# Substitutions in an antibody Fv modelled against a bacterial archease domain

The target is an archease domain-containing protein from bacteria. The site in question spans a largely polar stretch of β-strands, the adjoining loops and the beginning of a helix, with acidic side chains set among small hydrophobic patches.

Target sequence: MEQSAPSWFRELDHTADTGIEVWAESLPELFERAAWGLFAILTDPDTVTPREAVSFELEAPDVQALLVRWLSELNYYHITKRWVFSRFEVQQLSERHLVAQAWGEPIDPARHTIYTEVKAITYHGLKLERRDGQWYARIIFDL

Starting antibody Fv: VH: QVQLQESGPGLVKPSETLSLTCTVSGFDRDFDYFHWVRQAPGKGLEWLGVISGGGKTSYNTPFTSRLTISVDTSKNQFSLKLSSVTAADTAVYYCARNDVDAMAHWGQGTLVTVSS VL: EIVLTQSPDFQSVTPKEKVTITCRASQSAGKMLHWYQQKPDQSPKLLIKHVSTLQSGIPSRFSGSGSGTDFTLTINSLEAEDAATYYCQQNYKTPYTFGQGTKLEIK

Folding the sequences together gives this model.
């Protein structure tokens, strides 16, 4: 009956834009939670077994671009390889470089429901900033 | 110019807990990564684990049940506790810190001998 | 876990020779492959990060190459102070690992 969303995650209002907000104590944790939030929009993370790891090594000009690149690569993998993920681990993070793993499995129609598909992670309305001693991100998806 | 300094007892009795501290210059919660690496006499380097500036840890597989790495940002220190030690844990223990994404800064190392 | 196997384990070399040390990973390490030098009774010293990026203060006779699973450290025109043990190391995937080491001695 009552499965609360995590306290560090919120979906944006669906009337005009689809997206997520996440909070974390550190930037690596924020990247992990943002990835979880993407897959919470796409599917029910509770149905995804973190069976196998997929590794990512990514570069971008700055941290905001790196966050967009991170989510975009995960979404690209979901679309092209037909995978879903439920656990994320950032191994290394600098301002321009990310090494991370995403744990999940191939989509199984008997177990997984895909609620929507994300066409792109956008820079529109993107926020990545510190608020009250925490990191905060707002990410808008193009459906 | 990052300076790391290991400290702790050089002799530990079998079955007890090995406890070391590394004092560092400053912490960046978002981009710092601190490592413990050891080297048994005449042997190669063995990675034990890492802690991020934010306190997230990852341990080498053989050590997951015995190893705890922690950080105290108010003291600019991170620490290692290795429980239930044996003679096989005799080694020089190094702390290390990433410069961006590789262990570029190392302490001088401290020898810990496990002996009765 | 990614196992790094170095070759050779040991080499005795003449000054001014070219030395090649290889590091083979059991699975891809991406570009997160680094090389360290360790002299007796000293801490390891980072020589090269990300396969080929030479660190500040390291002589240009050192270079690195490779990708994925096969990596090489090259010392062009070996000098006496290069006598040391050399390690490759990956931090692409936990647990992070070192190669077993390559000891170079001068004849």

Binder residues are marked HC (heavy chain) or LC (light chain), and unmarked residues belong to the target. Numbering is sequential along each chain and follows no antibody scheme. All structures and changes in binding are computed, not measured. Each round makes one substitution in the working design, the best-ranked variant up to that point.

## Heavy-chain contacts around target Gln92 and Ser94

Round 1 tests HC Asn98→Ser in CDR-H3, where the asparagine hydrogen-bonds to target Gln92. Given this substitution, the binder is predicted to bind far more weakly. The variant cannot be placed reliably on the target, so its contacts are unknown. Serine may be too short to stand in for the amide.

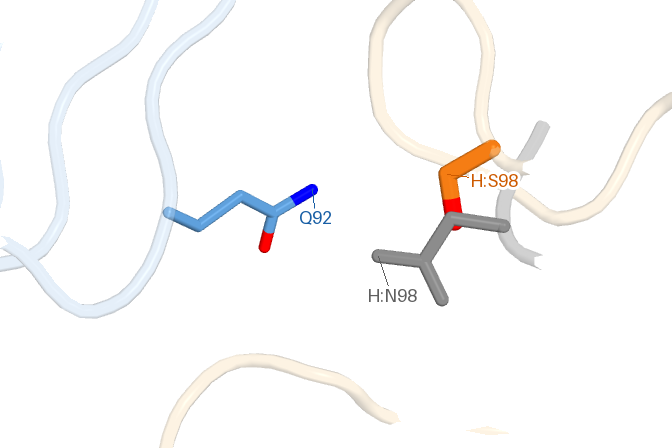
HC Asn98→Ser beside target Gln92, with the old side chain in gray, the new one in orange and the target residue in blue. Here and below, any dashes link polar atoms that lie close in one sampled model; the description keeps to bonds found in a majority of the models.

Round 2 considers HC Phe31→Tyr in CDR-H1, whose ring lies against target Leu27, Leu93, Ser94 and Glu95. Relative to the working design, computed affinity is sharply lowered. No dependable binding geometry emerges. Since tyrosine adds only a hydroxyl, the space around the ring may be too tight or too nonpolar to accept one.

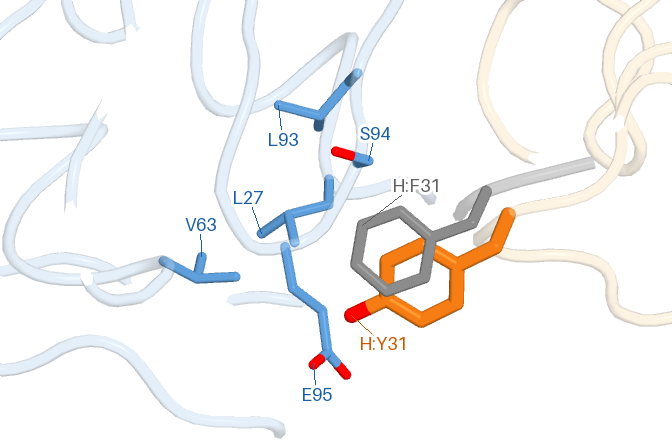
HC Phe31→Tyr superimposed on the earlier design's pose, with target Leu27, Val63, Leu93, Ser94 and Glu95.

Round 3 makes HC Tyr33→Leu in CDR-H1. The tyrosine rests on target Gln91 and Gln92 and hydrogen-bonds to the backbone of Leu93. Predicted binding after the substitution is greatly reduced. The arrangement of the complex becomes uncertain, plausibly because leucine offers neither the flat ring nor the hydroxyl that reaches the target backbone.

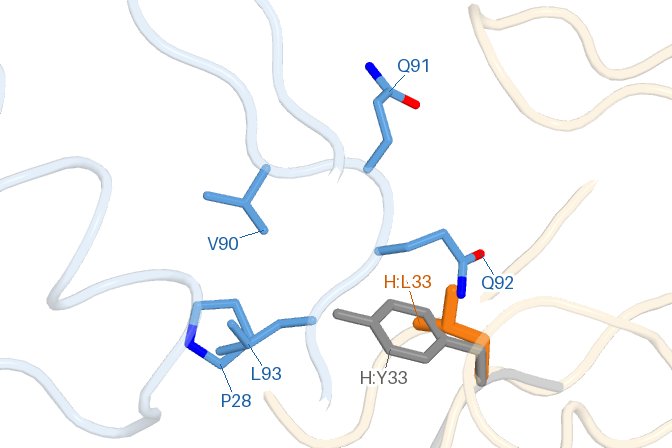
HC Tyr33→Leu superimposed on the earlier design's pose, with target Pro28 and Val90 through Leu93.

Round 4 introduces HC Val100→Asp in CDR-H3, where valine only grazes target Gln92 and Ser94. The model suggests that affinity is higher than before, and the substitution enters the working design. HC Asp100 hydrogen-bonds to target Ser94, as HC Asp101 now does too. Farther away, LC Lys31 gains a salt bridge to target Glu59, and LC Tyr92 comes against Glu57. A hydrogen-bond acceptor probably suits this polar loop better than a nonpolar group, and may help to seat both chains.

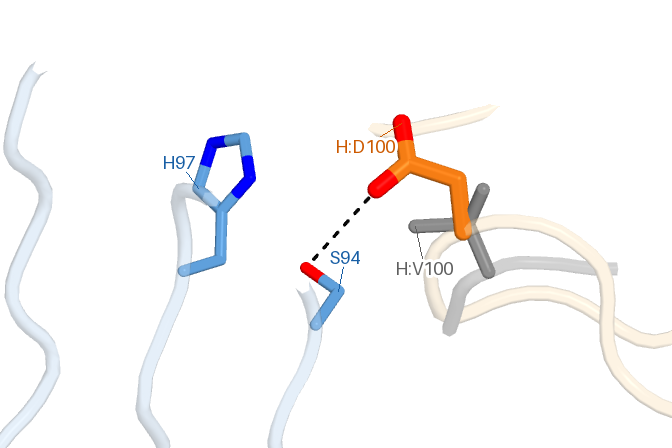
HC Val100→Asp with target Ser94 and His97.

## CDR-H1 and the loop leading into the helix

Round 5 tests HC Arg29→Asp. The arginine, which forms a salt bridge with target Glu25 in the starting design, lies along Glu25 and Ser26 in the working design. When aspartate takes its place, predicted affinity falls steeply. The new residue keeps no persistent contact, and HC Asp30 loses its hydrogen bond to the backbone of target Leu27, although LC Asn91 gains one to Gln92. A short acidic side chain is probably repelled by Glu25, unsettling its neighbor as well.

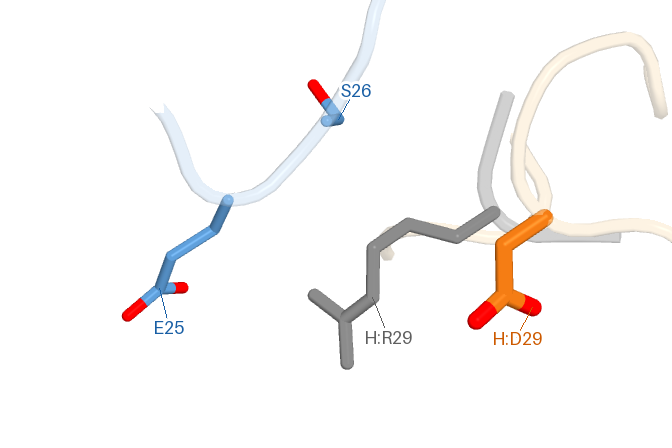
HC Arg29→Asp with target Glu25 and Ser26.

Round 6 makes HC Asp30→Met. The aspartate sits against target Leu27 and Trp135, hydrogen-bonds to Trp135 and the Leu27 backbone, and forms a salt bridge with Arg130. The computed affinity conferred by methionine trails that of the working design by a wide margin. Methionine still touches Leu27 and Trp135 but makes none of the polar interactions, and HC Arg29 loses contact with target Ser26. Nonpolar contact alone appears unable to replace the carboxylate.

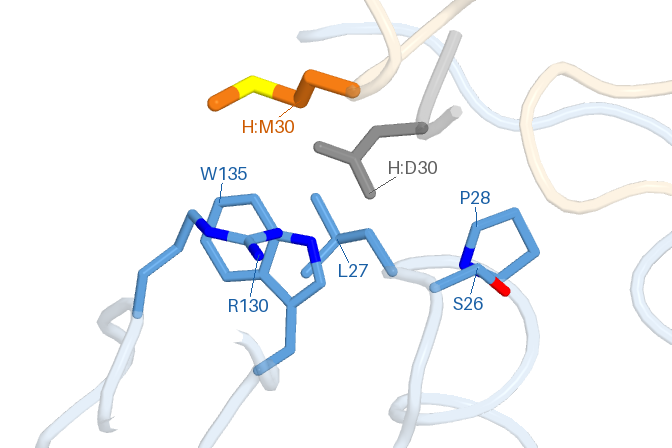
HC Asp30→Met with target Ser26, Leu27, Pro28, Arg130 and Trp135.

## Both chains along the target strands

Round 7 introduces LC Met32→Lys in CDR-L1, where methionine lies across target Glu57 and Val99. With lysine here, the binder is expected to bind much less well. The variant has no trustworthy placement on the target. One explanation is that burying a charge against Val99 costs more than the nearby Glu57 can repay.

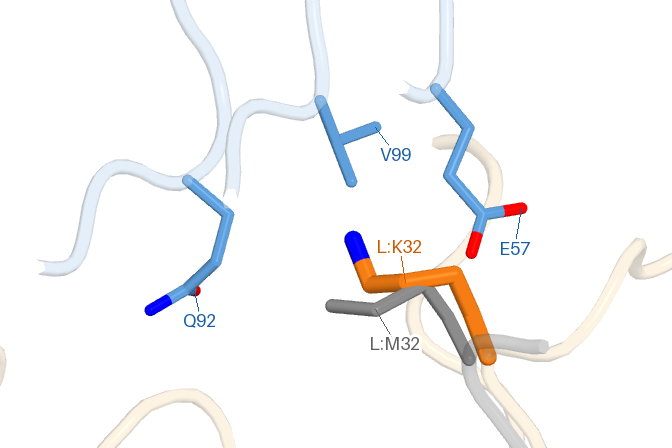
LC Met32→Lys superimposed on the earlier design's pose, with target Glu57, Gln92 and Val99.

Round 8 considers HC Asn98→Arg, again replacing the amide that hydrogen-bonds to target Gln92. Modelled affinity is greatly lowered relative to the working design, and the structure is too uncertain to assign contacts. Both a smaller residue and a larger, charged one fare badly, which suggests that the position needs the size and polarity of asparagine.

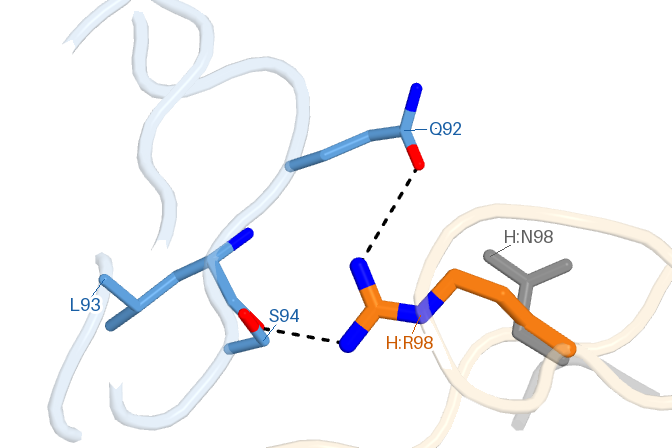
HC Asn98→Arg with target Gln92, Leu93 and Ser94.

Round 9 tests LC Tyr92→Lys in CDR-L3, where the ring contacts target Ser55 and Glu57. Predicted binding afterward is essentially unchanged, and the working design keeps tyrosine. Lysine lies against Glu57 and forms a salt bridge with it, but no longer touches Ser55. The ion pair may simply offset the lost ring contact and the cost of stripping water from the charges.

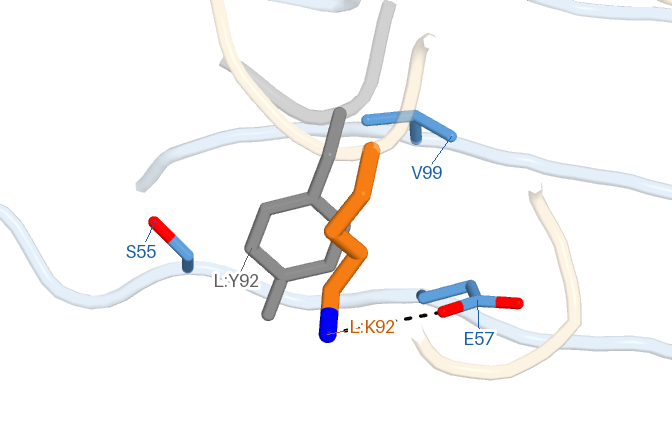
LC Tyr92→Lys with target Ser55, Glu57 and Val99.

## CDR-H2 and the start of the helix

Round 10 makes HC Gly54→Gln at a position with no lasting target contact. The model puts affinity higher than before, and the substitution is carried forward. Glutamine reaches target Ser26 and Pro28. New hydrogen bonds join the HC Asp101 backbone and LC Asn91 to target Gln92, and LC Tyr96 to Gln91, while HC Asp30 loses its salt bridge with Arg130. The gain plausibly comes from covering unused surface, together with these adjustments along the strand.

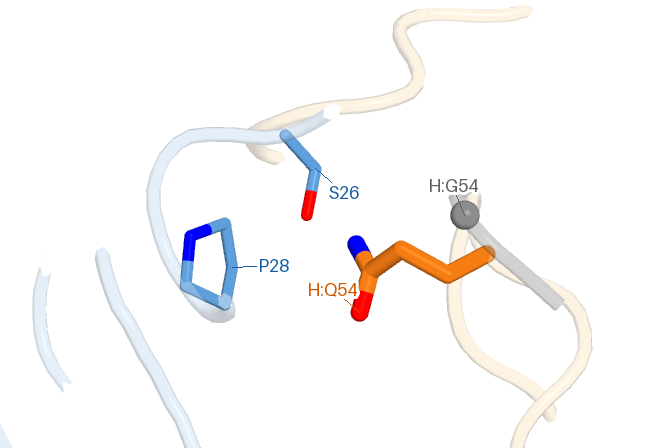
HC Gly54→Gln with target Ser26 and Pro28.

## Light-chain contacts around target Glu57 and Gln92

Round 11 introduces LC Tyr92→Ile. At this stage the tyrosine touches target Glu57 and hydrogen-bonds through its backbone to Gln91. When isoleucine is put in, predicted affinity rises, and the working design adopts it. Isoleucine preserves both interactions and adds contact with target Val99. A compact aliphatic group seems to fit this hydrophobic spot better than either tyrosine or lysine.

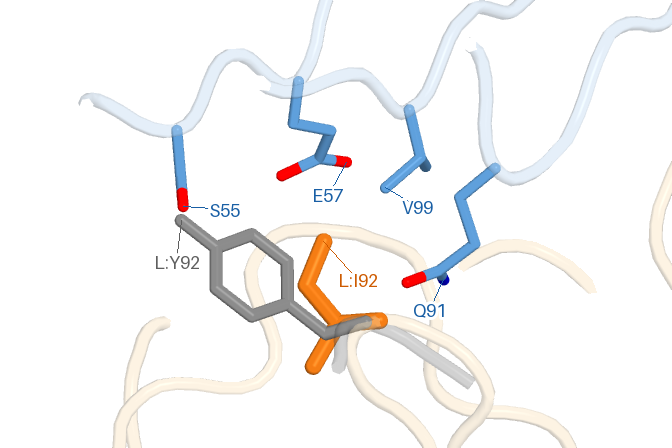
LC Tyr92→Ile with target Ser55, Glu57, Gln91 and Val99.

Round 12 tests LC Asn91→Pro in CDR-L3, where asparagine hydrogen-bonds to target Gln92. The modelled affinity conferred by proline falls far short of the working design's. Proline makes no consistent contact. HC Asp101 also loses its hydrogen bonds to target Gln92 and Ser94, although HC Asn98 regains one to Gln92. Removing the amide and constraining the backbone probably disrupts a polar network shared by the two chains.

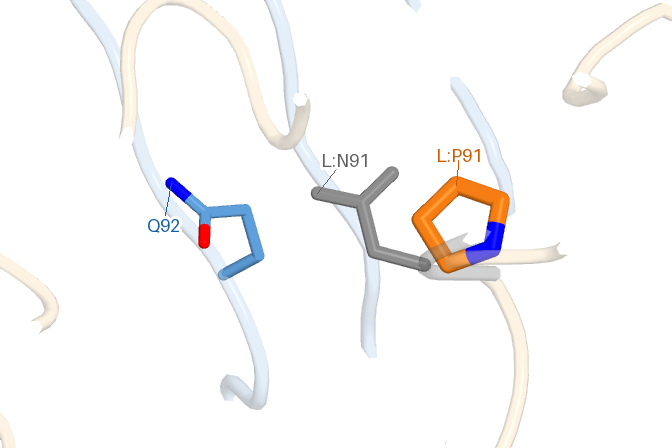
LC Asn91→Pro with target Gln92.

Round 13 makes LC Gly30→Asp in CDR-L1, where glycine is in only marginal contact with target Glu57. If given this substitution, the binder is predicted to bind less well. The aspartate presses against Glu57, bringing like charges together, and the backbone of LC Lys31 loses its hydrogen bond to that glutamate. Electrostatic repulsion is the likely cause.

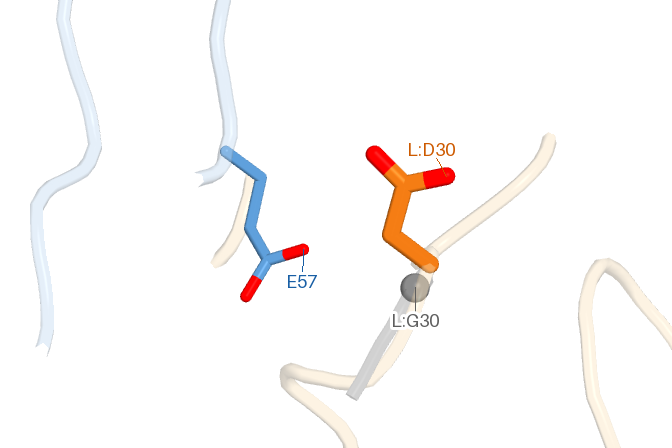
LC Gly30→Asp with target Glu57.

Round 14 considers LC Ile92→Leu. The isoleucine contacts target Glu57 and Val99, and its backbone hydrogen-bonds to Gln91. Computed affinity is neither appreciably raised nor lowered, so isoleucine stays. Leucine retains both side-chain contacts, though the backbone bond to Gln91 disappears, as does that from HC Asp101 to target Gln92. Aliphatic contact with Val99 appears to matter more than where the side chain branches.

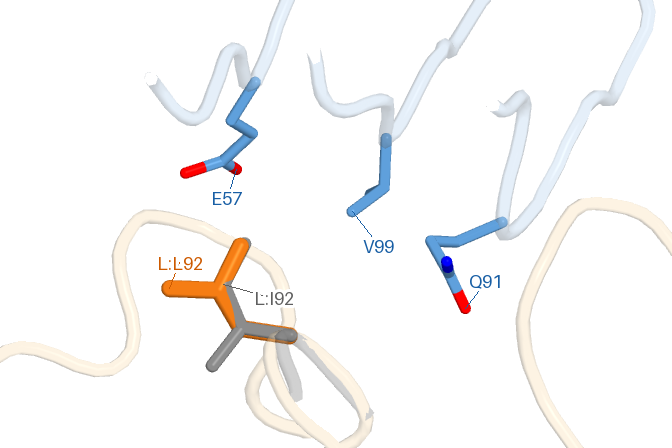
LC Ile92→Leu with target Glu57, Gln91 and Val99.

Round 15 introduces LC Asn91→Ser, shortening the residue that hydrogen-bonds to target Gln92. Predicted binding after the change is reduced, and asparagine is retained. Serine only brushes Gln92 and Val99. HC Asp100 gains a hydrogen bond to target His97 and HC Asp101 settles against Gln92, apparently without making up for the missing amide. The penalty is milder than with proline, perhaps because the HC Asp101 hydrogen bonds survive.

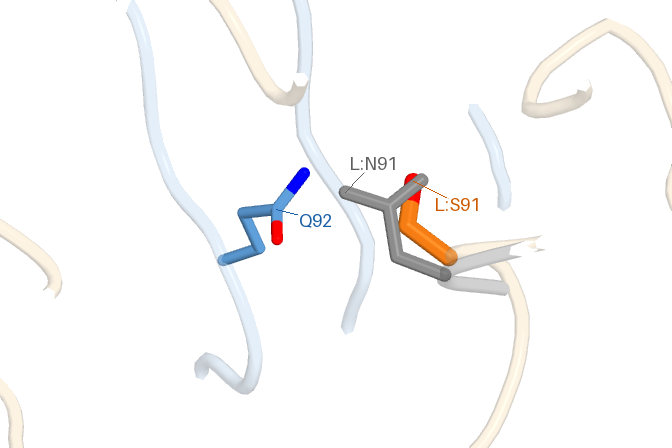
LC Asn91→Ser with target Gln92.

## The interface as a whole

The best-ranked design carries HC Val100→Asp, HC Gly54→Gln and LC Tyr92→Ile. It is predicted to bind far better than the starting design, and its interface is modelled with confidence.

Final sequence: VH: QVQLQESGPGLVKPSETLSLTCTVSGFDRDFDYFHWVRQAPGKGLEWLGVISGQGKTSYNTPFTSRLTISVDTSKNQFSLKLSSVTAADTAVYYCARNDDDAMAHWGQGTLVTVSS VL: EIVLTQSPDFQSVTPKEKVTITCRASQSAGKMLHWYQQKPDQSPKLLIKHVSTLQSGIPSRFSGSGSGTDFTLTINSLEAEDAATYYCQQNIKTPYTFGQGTKLEIK

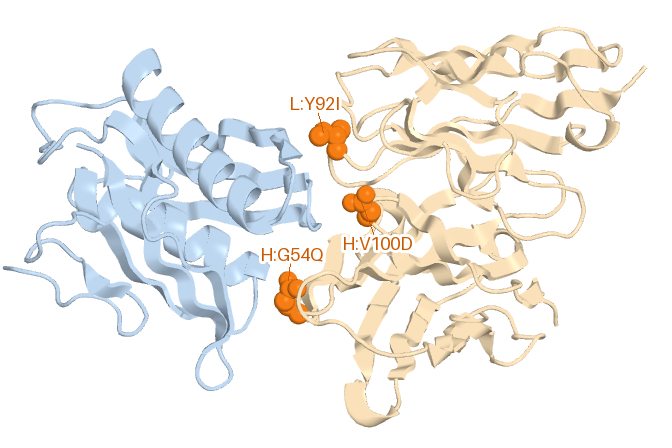
The final complex, with the target in pale blue, the binder in pale orange and the side chains that differ from the start as orange spheres.

In CDR-H1, the predictions favor an unhydroxylated aromatic ring at HC Phe31 against target Leu27 and Leu93, and a tyrosine at HC position 33 to reach the Leu93 backbone. They also favor a carboxylate at HC Asp30 to accept hydrogen bonds from Trp135 and the Leu27 backbone. Long polar side chains at HC Arg29 and HC Gln54 cover the surface around target Ser26. HC Lys56 pairs with target Glu32, although no round tests its contribution.

Around target Gln92 and Ser94, the preference is for short amides and carboxylates able to hydrogen-bond, as at LC Asn91 and HC Asp100, alongside the untested HC Asp101. HC Asn98 is also preferred to both replacements tried, even though its direct bond to Gln92 is absent from the final model. Over target Val99, the predictions favor nonpolar side chains: methionine at LC position 32 and isoleucine or leucine at LC position 92.

The predictions argue against acidic residues beside target Glu25 or Glu57, a charge in place of LC Met32, proline at LC position 91, and substitutions that strip the side-chain hydrogen-bonding groups from HC Asp30, HC Tyr33 or LC Asn91.